# A minibinder for a MarR-family transcriptional regulator

The binder covers a mixed surface on a bacterial DNA-binding regulator of the MarR family: two short strands, the loop between them and the ends of the flanking helices.

Target sequence: MSTAKLTPRRGVDWIGYNLKITQHRLRQRLDAELARFGITAPQNAALLAVASNPRISNAELARAAFVTPQTMQAILVNLERGGLIVRSPHPEHGRVIMTELTTVGQKAVADGAKAADAVEKQMLSMLSTEEARLLCELLKRCAAALDDEPSDS

Starting binder: YYEEVFRYWMSTMRAYKKRINAAAERGDMALVRALASEYSDFEQRMEPIENEAVDEDERRRRENQ

The predicted pose of the binder on its target:
Amino acid sequence: MSTAKLTPRRGVDWIGYNLKITQHRLRQRLDAELARFGITAPQNAALLAVASNPRISNAELARAAFVTPQTMQAILVNLERGGLIVRSPHPEHGRVIMTELTTVGQKAVADGAKAADAVEKQMLSMLSTEEARLLCELLKRCAAALDDEPSDS
Amino acid sequence: YYEEVFRYWMSTMRAYKKRINAAAERGDMALVRALASEYSDFEQRMEPIENEAVDEDERRRRENQ
């Protein structure tokens, strides 16, 4: 039982506050590590989505990244001009454009994974293996409890 | 007609992708960017041609229904 359930959410001992601080530092460290490889966070998100579905269309990519098609188009143009992706027509659906990684793009995905792994290792460096496993499970349960779907869905 | 446009575009894309990959393996990132820019220009030229091929196929299908 949290000792903070009847007080404002401003205490340094509240789980919600510590989640906010941890996420903020995690994001800052990850952005710094990605920058060392010359990759922005939006570019990394787009590259991961393409890697996960090598024949993903532009429309599918925008939906997966939760951005407008216009925003995704700008990201893809920059990635293409950098030589990280190539775009081409869909074999069965005219007017649909497909996106594929080059070897430069594949290396960028691997570098992004290395950045994420390094930050994760640092974040968990003061935890035992059992503590890390329990933390992961507890965070998943808390996230499920906070599902933002409408109550009458 | 669409099939001919598609095959031409895909053949060109595969050639550029191979050249980009080879340049990247050599560490020649200036060539990577130059080839990527050339392919982007090709893509822009092909877009209206591919659109016309799709429109022509749709028109012919309606005439044959």
């Amino acid at each position: 039982m949290s000792t903070a359930k009847l007080t404002p959410r401003r205490g340094v001992d509240w789980i919600g506050y510590n989640l906010k601080i941890t996420q903020h530092r995690l994001r800052q460290r990850l952005d710094a590590e990605l920058a060392r490889f010359g990759i922005t966070a939006p570019q990394n998100a787009a590259l991961l989505a393409v890697a996960s579905n090598p024949r993903i269309s532009n429309a599918e990519l925008a939906r997966a990244a939760f951005v407008t098609p216009q925003t995704m188009q700008a990201i893809l143009v920059n990635l293409e001009r950098g030589g990280l992706i190539v775009r081409s027509p869909h074999p069965e659906h005219g007017r649909v454009i497909m996106t594929e990684l080059t070897t430069v793009g594949q290396k960028a995905v691997a570098d992004g994974a290395k950045a994420a792994d390094a930050v994760e290792k640092q974040m968990l460096s003061m935890l035992s293996t059992e503590e890390a496993r329990l933390l992961c499970e507890l965070l998943k349960r808390c996230a499920a409890a906070l599902d933002d779907e409408p109550s009458d869905s | 007609y669409y099939e001919e446009v598609f095959r031409y575009w895909m053949s060109t894309m595969r050639a550029y992708k191979k050249r980009i990959n080879a340049a990247a393996e050599r560490g020649d990132m200036a060539l990577v960017r130059a080839l990527a820019s050339e392919y982007s220009d090709f893509e822009q030229r092909m877009e209206p041609i591919e659109n016309e091929a799709v429109d022509e196929d749709e028109r012919r299908r309606r005439e044959n229904q």

The binder has 65 residues and meets the target with two helices, so every higher residue number below belongs to the target. All structures and binding effects described here are computed predictions, not measurements. Each mutant is made from the working design, the best so far, and compared with it.

## The strand edge and its surroundings

Problem: M10, on the binder's first helix, rests against target S88 and P89. What does M10G do?

Solution: Predicted affinity falls. The mutant cannot be placed reliably on the target, perhaps because glycine removes packing surface and loosens the helix.

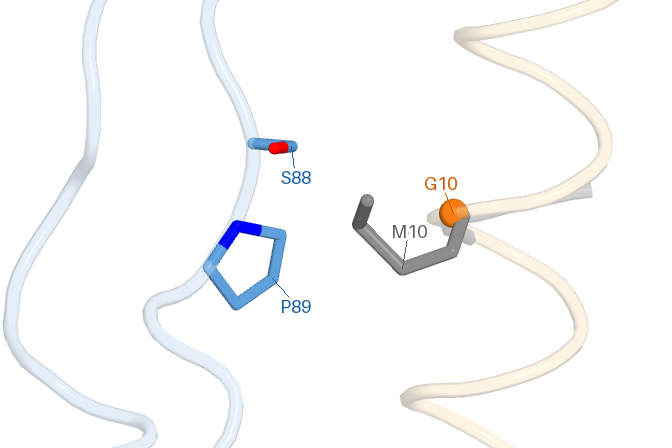
M10G beside target S88 and P89, with the old side chain gray, the new one orange and target residues blue. The close-ups each come from a single predicted structure, whose polar contacts are dashed; the description keeps to bonds found in a majority of the models.

Problem: A36, on the second helix, lies against target R81. How does A36H fare?

Solution: It is expected to be a much weaker binder. No dependable complex emerges, and the likely reason is too little room for a ring.

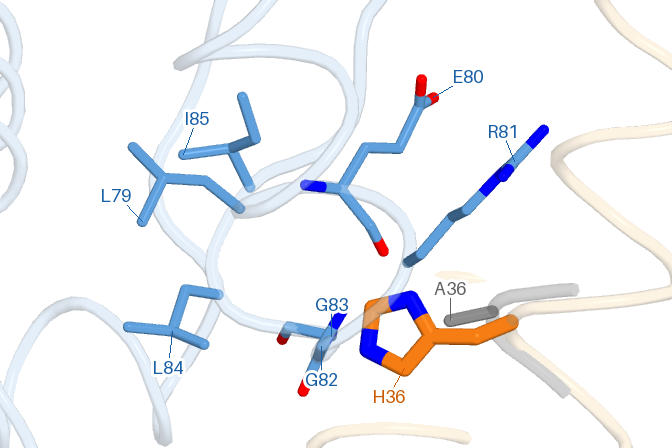
A36H laid onto the earlier design's pose, near target E80, R81 and G83.

Problem: V54, late in the second helix, contacts target loop residues G94 and R95. What follows from V54A?

Solution: The swap is predicted to be harmless, but brings no gain and is not kept. Alanine only grazes G94, which suggests that valine's packing contributes little.

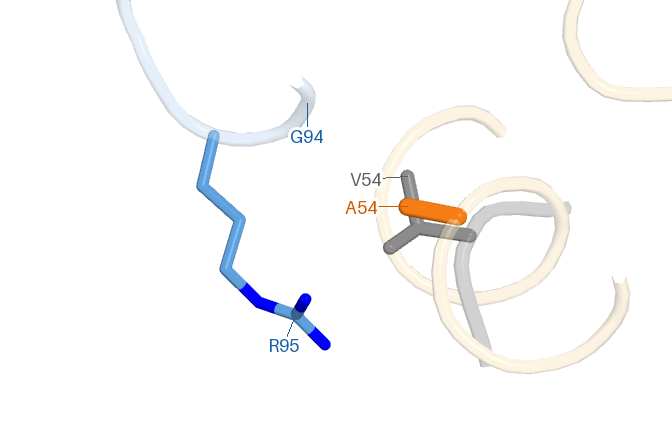
V54A beside target G94 and R95.

Problem: On the first helix, W9 covers target S88 and P89, while I20 meets target T102. What about W9Y/I20V?

Solution: Predicted affinity falls sharply, leaving the binding geometry uncertain. Both side chains shrink, but their effects cannot be separated here.

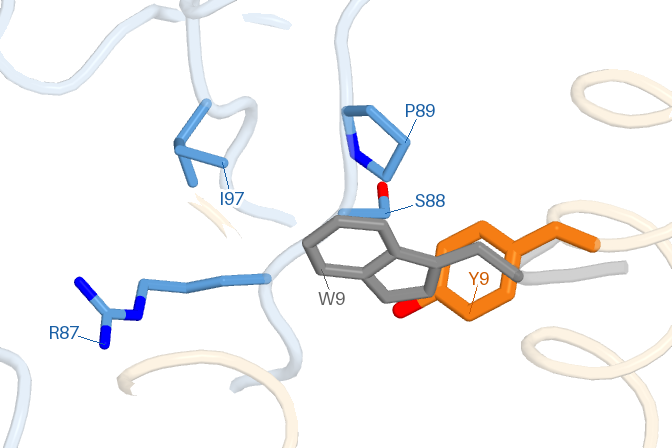
W9Y laid onto the earlier design's pose, near target S88 and P89.

Problem: What if W9F alone changes the ring over target S88 and P89?

Solution: It is predicted to be harmful, and no reliable placement results. Phenylalanine is still aromatic, so tryptophan's greater breadth may be what counts.

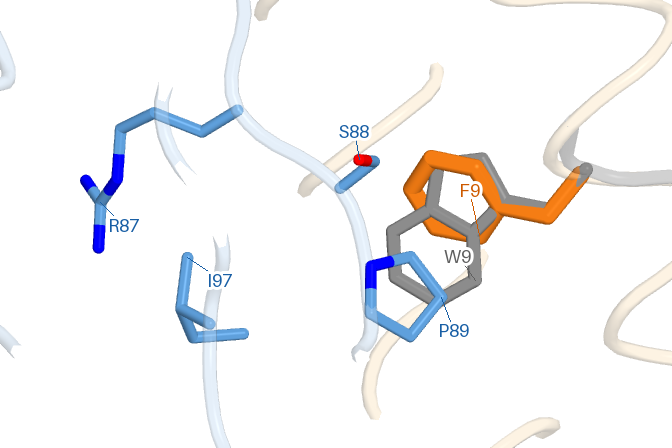
W9F beside target R87, S88, P89 and I97.

Problem: A36 touches target R81, and E50, also on the second helix, hydrogen-bonds to the backbone of target R95. What does A36K/E50M do?

Solution: This is expected to be a much weaker binder, with no settled arrangement. Crowding by lysine would fit the histidine result, though E50M may contribute.

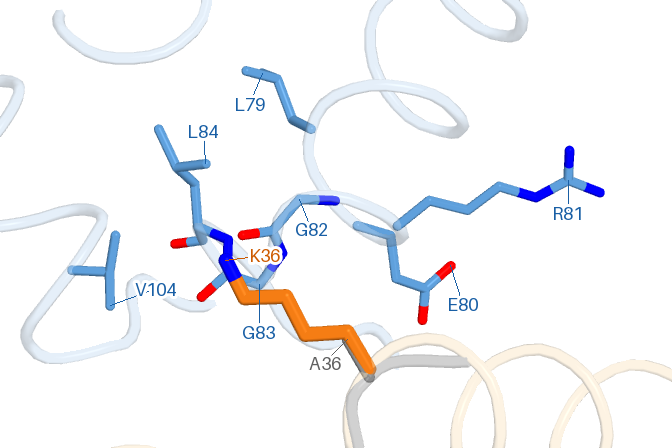
A36K laid onto the earlier design's pose, near target E80, R81 and V104.

Problem: A36G removes the methyl group that meets target R81. What happens?

Solution: Predicted affinity rises greatly, and this becomes the working design. G36 lightly brushes target E80, R81 and G83. Binder K17, I20 and V32 gain contacts with target T102, G83 and V104, respectively, while E50 loses its hydrogen bond. Removing the methyl probably lets the helices settle closer to the target.

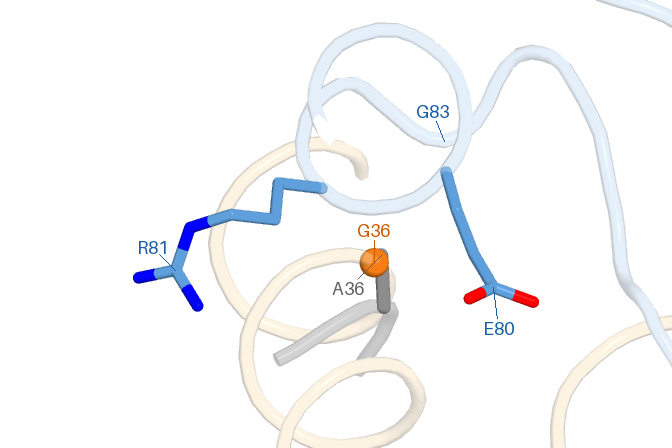
A36G beside target E80, R81 and G83.

## Along the first helix

Problem: In the working design, binder R14 forms a salt bridge with target E100. What comes of R14N?

Solution: Predicted affinity falls. Asparagine makes no lasting contact, and K17 leaves target T102. New packing by V32, Y39 and E43 apparently cannot make up for the missing charge pair.

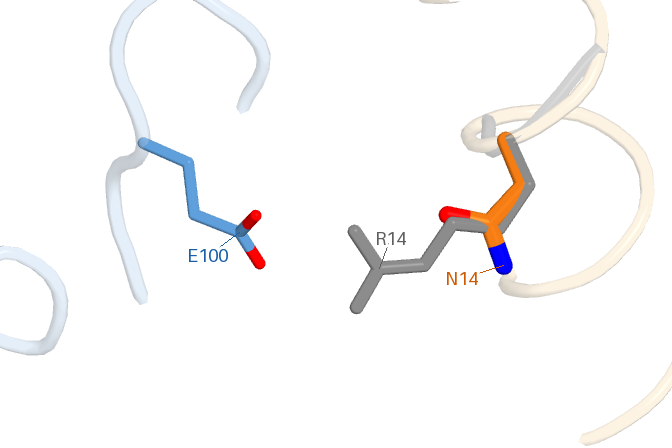
R14N with target E100.

Problem: Binder I20 sits against target G83 and T102. How does I20R compare?

Solution: It is predicted to be very harmful. The complex becomes uncertain, plausibly because a long, charged side chain suits this close packing poorly.

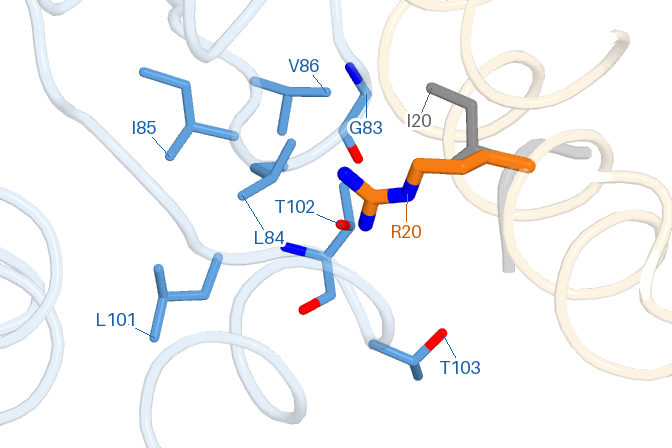
I20R laid onto the earlier design's pose, near target G83, V86 and T102.

Problem: Binder M10 now only skims target S88 and P89. What does M10S do?

Solution: The mutant is expected to be a weaker binder. Serine holds no persistent contact. Taken with M10G, this suggests that methionine's bulk or helix preference matters even where contact is light.

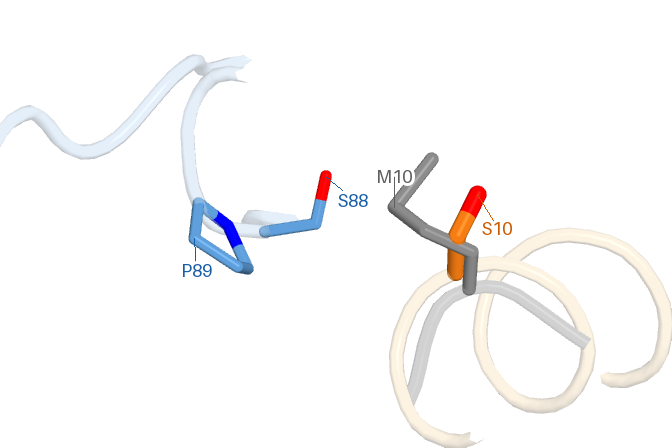
M10S beside target S88 and P89.

Problem: Binder N21 lies against target T103 and hydrogen-bonds to its backbone and side chain. What about N21G?

Solution: Predicted affinity falls steeply, and the binder has no well-defined position. Glycine cannot supply asparagine's side-chain hydrogen bonds, which probably anchor this end of the helix.

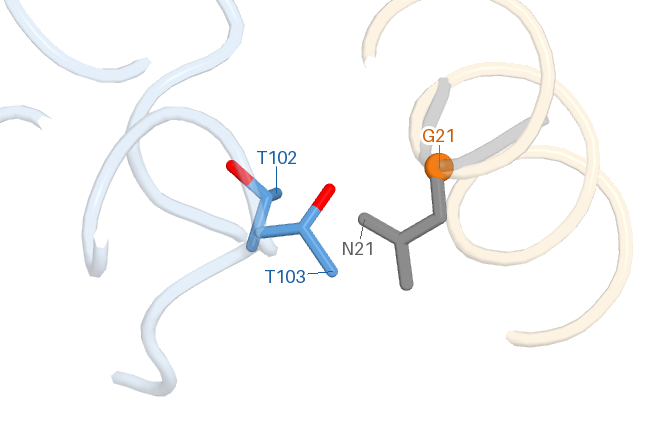
N21G laid onto the earlier design's pose, near target T102 and T103.

## Along the second helix

Problem: Binder Y39 contacts target E80 and V86 and hydrogen-bonds to the R87 backbone, while E50 just reaches target P89 and G94. How does Y39E/E50A fare?

Solution: The pair is predicted to be very harmful, and yields no trustworthy complex. Losing the well-connected tyrosine seems the likelier cause, but neither swap is tested alone.

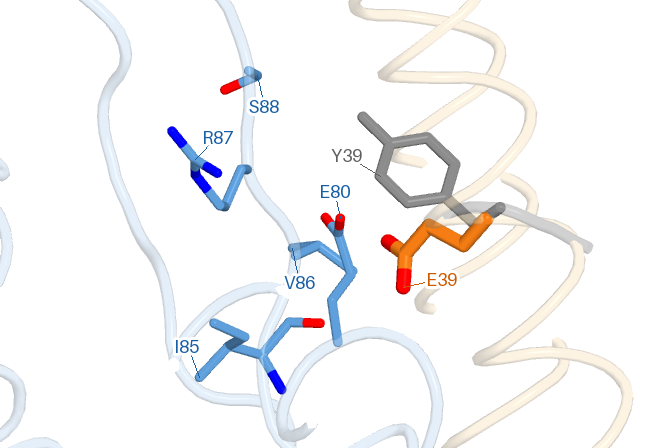
Y39E laid onto the earlier design's pose, near target E80, V86 and R87.

Problem: Binder N51 has no regular partner on the target. What does N51W do?

Solution: Predicted affinity falls sharply, and the binding arrangement is unresolved. The contacts do not explain this result.

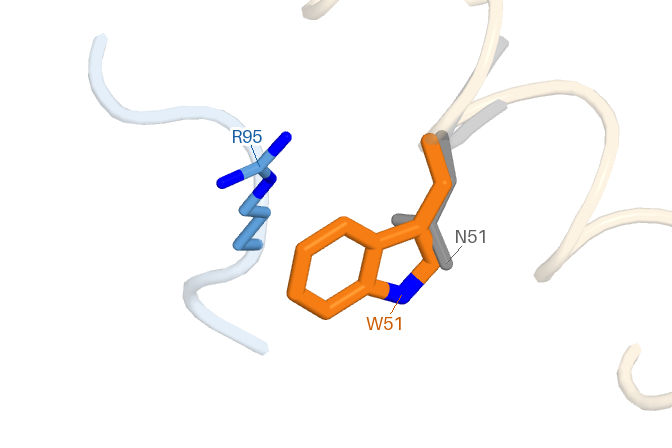
N51W with target R95.

Problem: Binder E43 forms a salt bridge with target R87 and lies near the like-charged target E80. What follows from E43R?

Solution: It is expected to be a stronger binder, and the swap is carried forward. Arginine lies against both residues, pairing with E80 while sitting near the positive R87. Binder S40 also gains a hydrogen bond to E80, so engaging E80 appears to be the better trade.

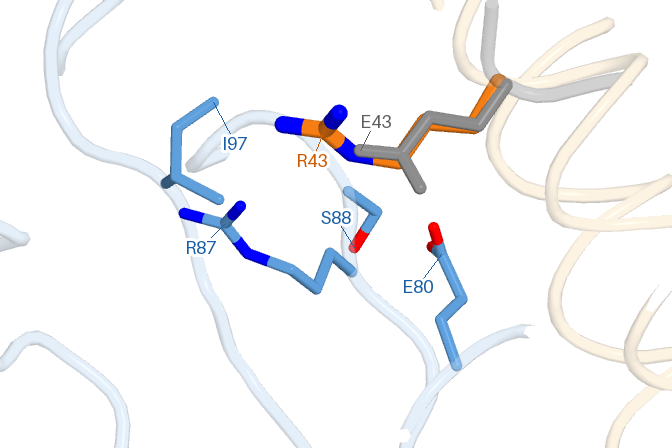
E43R beside target E80 and R87.

Problem: Binder V32 touches target V104, and S37 hydrogen-bonds to target R81. What does V32M/S37D do?

Solution: Predicted affinity falls. M32 still meets V104, and D37 keeps a backbone hydrogen bond while forming a salt bridge with R81. However, binder F6 loses contact with target H90, and M29 with V104. These losses may outweigh the new charge pair, though neither swap can be singled out.

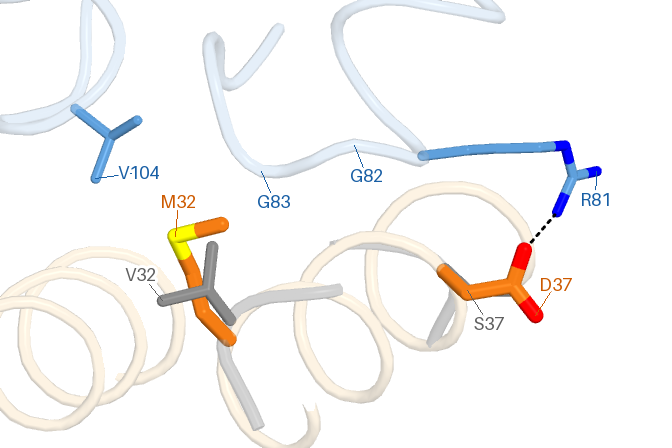
V32M/S37D beside target R81 and V104.

Problem: Binder R43 pairs with target E80 and leans on R87. How does R43W compare?

Solution: It is expected to be a much weaker binder. Tryptophan contacts target R87, S88 and I97, and binder Y2 gains a hydrogen bond to the H90 backbone. But the salt bridge and S40's bond to E80 disappear, as does W9's contact with S88. Added packing seems a poor substitute for those interactions.

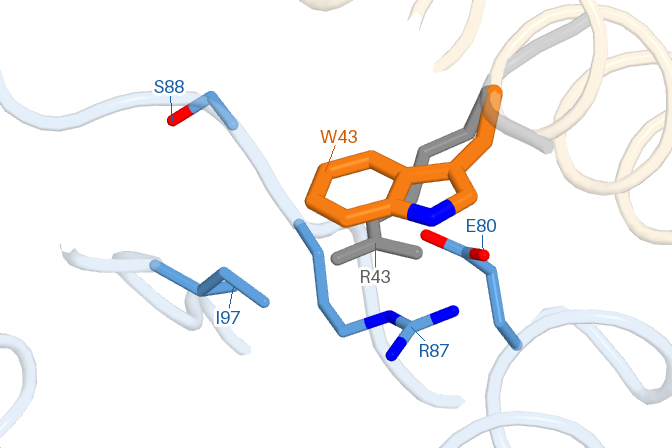
R43W among target E80, R87, S88 and I97.

Problem: Y1, at the binder's tip, has no stable target contact, and E50 grazes target P89 and G94. What about Y1R/E50W?

Solution: The pair is predicted to be helpful, and both swaps are kept. W50 lies against P89 and G94 and hydrogen-bonds to the G94 backbone, although F6 loses contact with target H90. R1 finds no steady partner. Tryptophan's flat ring and NH group plausibly suit this loop, but its contribution is not isolated.

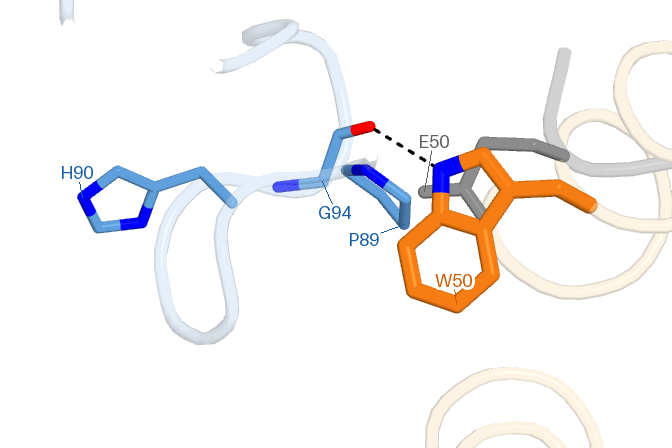
E50W beside target P89, H90 and G94.

## The whole interface

The best design carries Y1R/A36G/E43R/E50W. It is expected to be a much stronger binder than the start, and its interface is modelled with confidence.

Final binder: RYEEVFRYWMSTMRAYKKRINAAAERGDMALVRALGSEYSDFRQRMEPIWNEAVDEDERRRRENQ

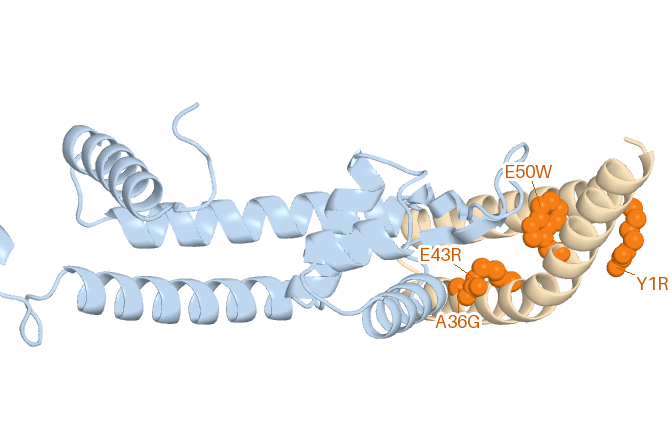
The final complex, with the target pale blue, the binder pale orange and side chains that differ from the start as orange spheres.

What does this target want? On the binder's first helix, the predictions favor broad nonpolar side chains, W9 and M10, near target S88 and P89. They also favor positive charge near target E100, hydrophobic I20 against T102, and the hydrogen-bonding amide of N21 at T103.

On the second helix, they favor glycine at position 36, where the target comes close, and arginine at 43 to pair with target E80. Aromatic Y39 at the strand edge and W50 at the loop also look useful, though that evidence comes from paired swaps. Position 54 tolerates alanine.

The predictions argue against bulk at 36, arginine at 20, tryptophan at 43 or 51, and trimming the side chains at 9, 10, 14 or 21. They also show that a new salt bridge or extra packing must be weighed against what the rest of the interface loses.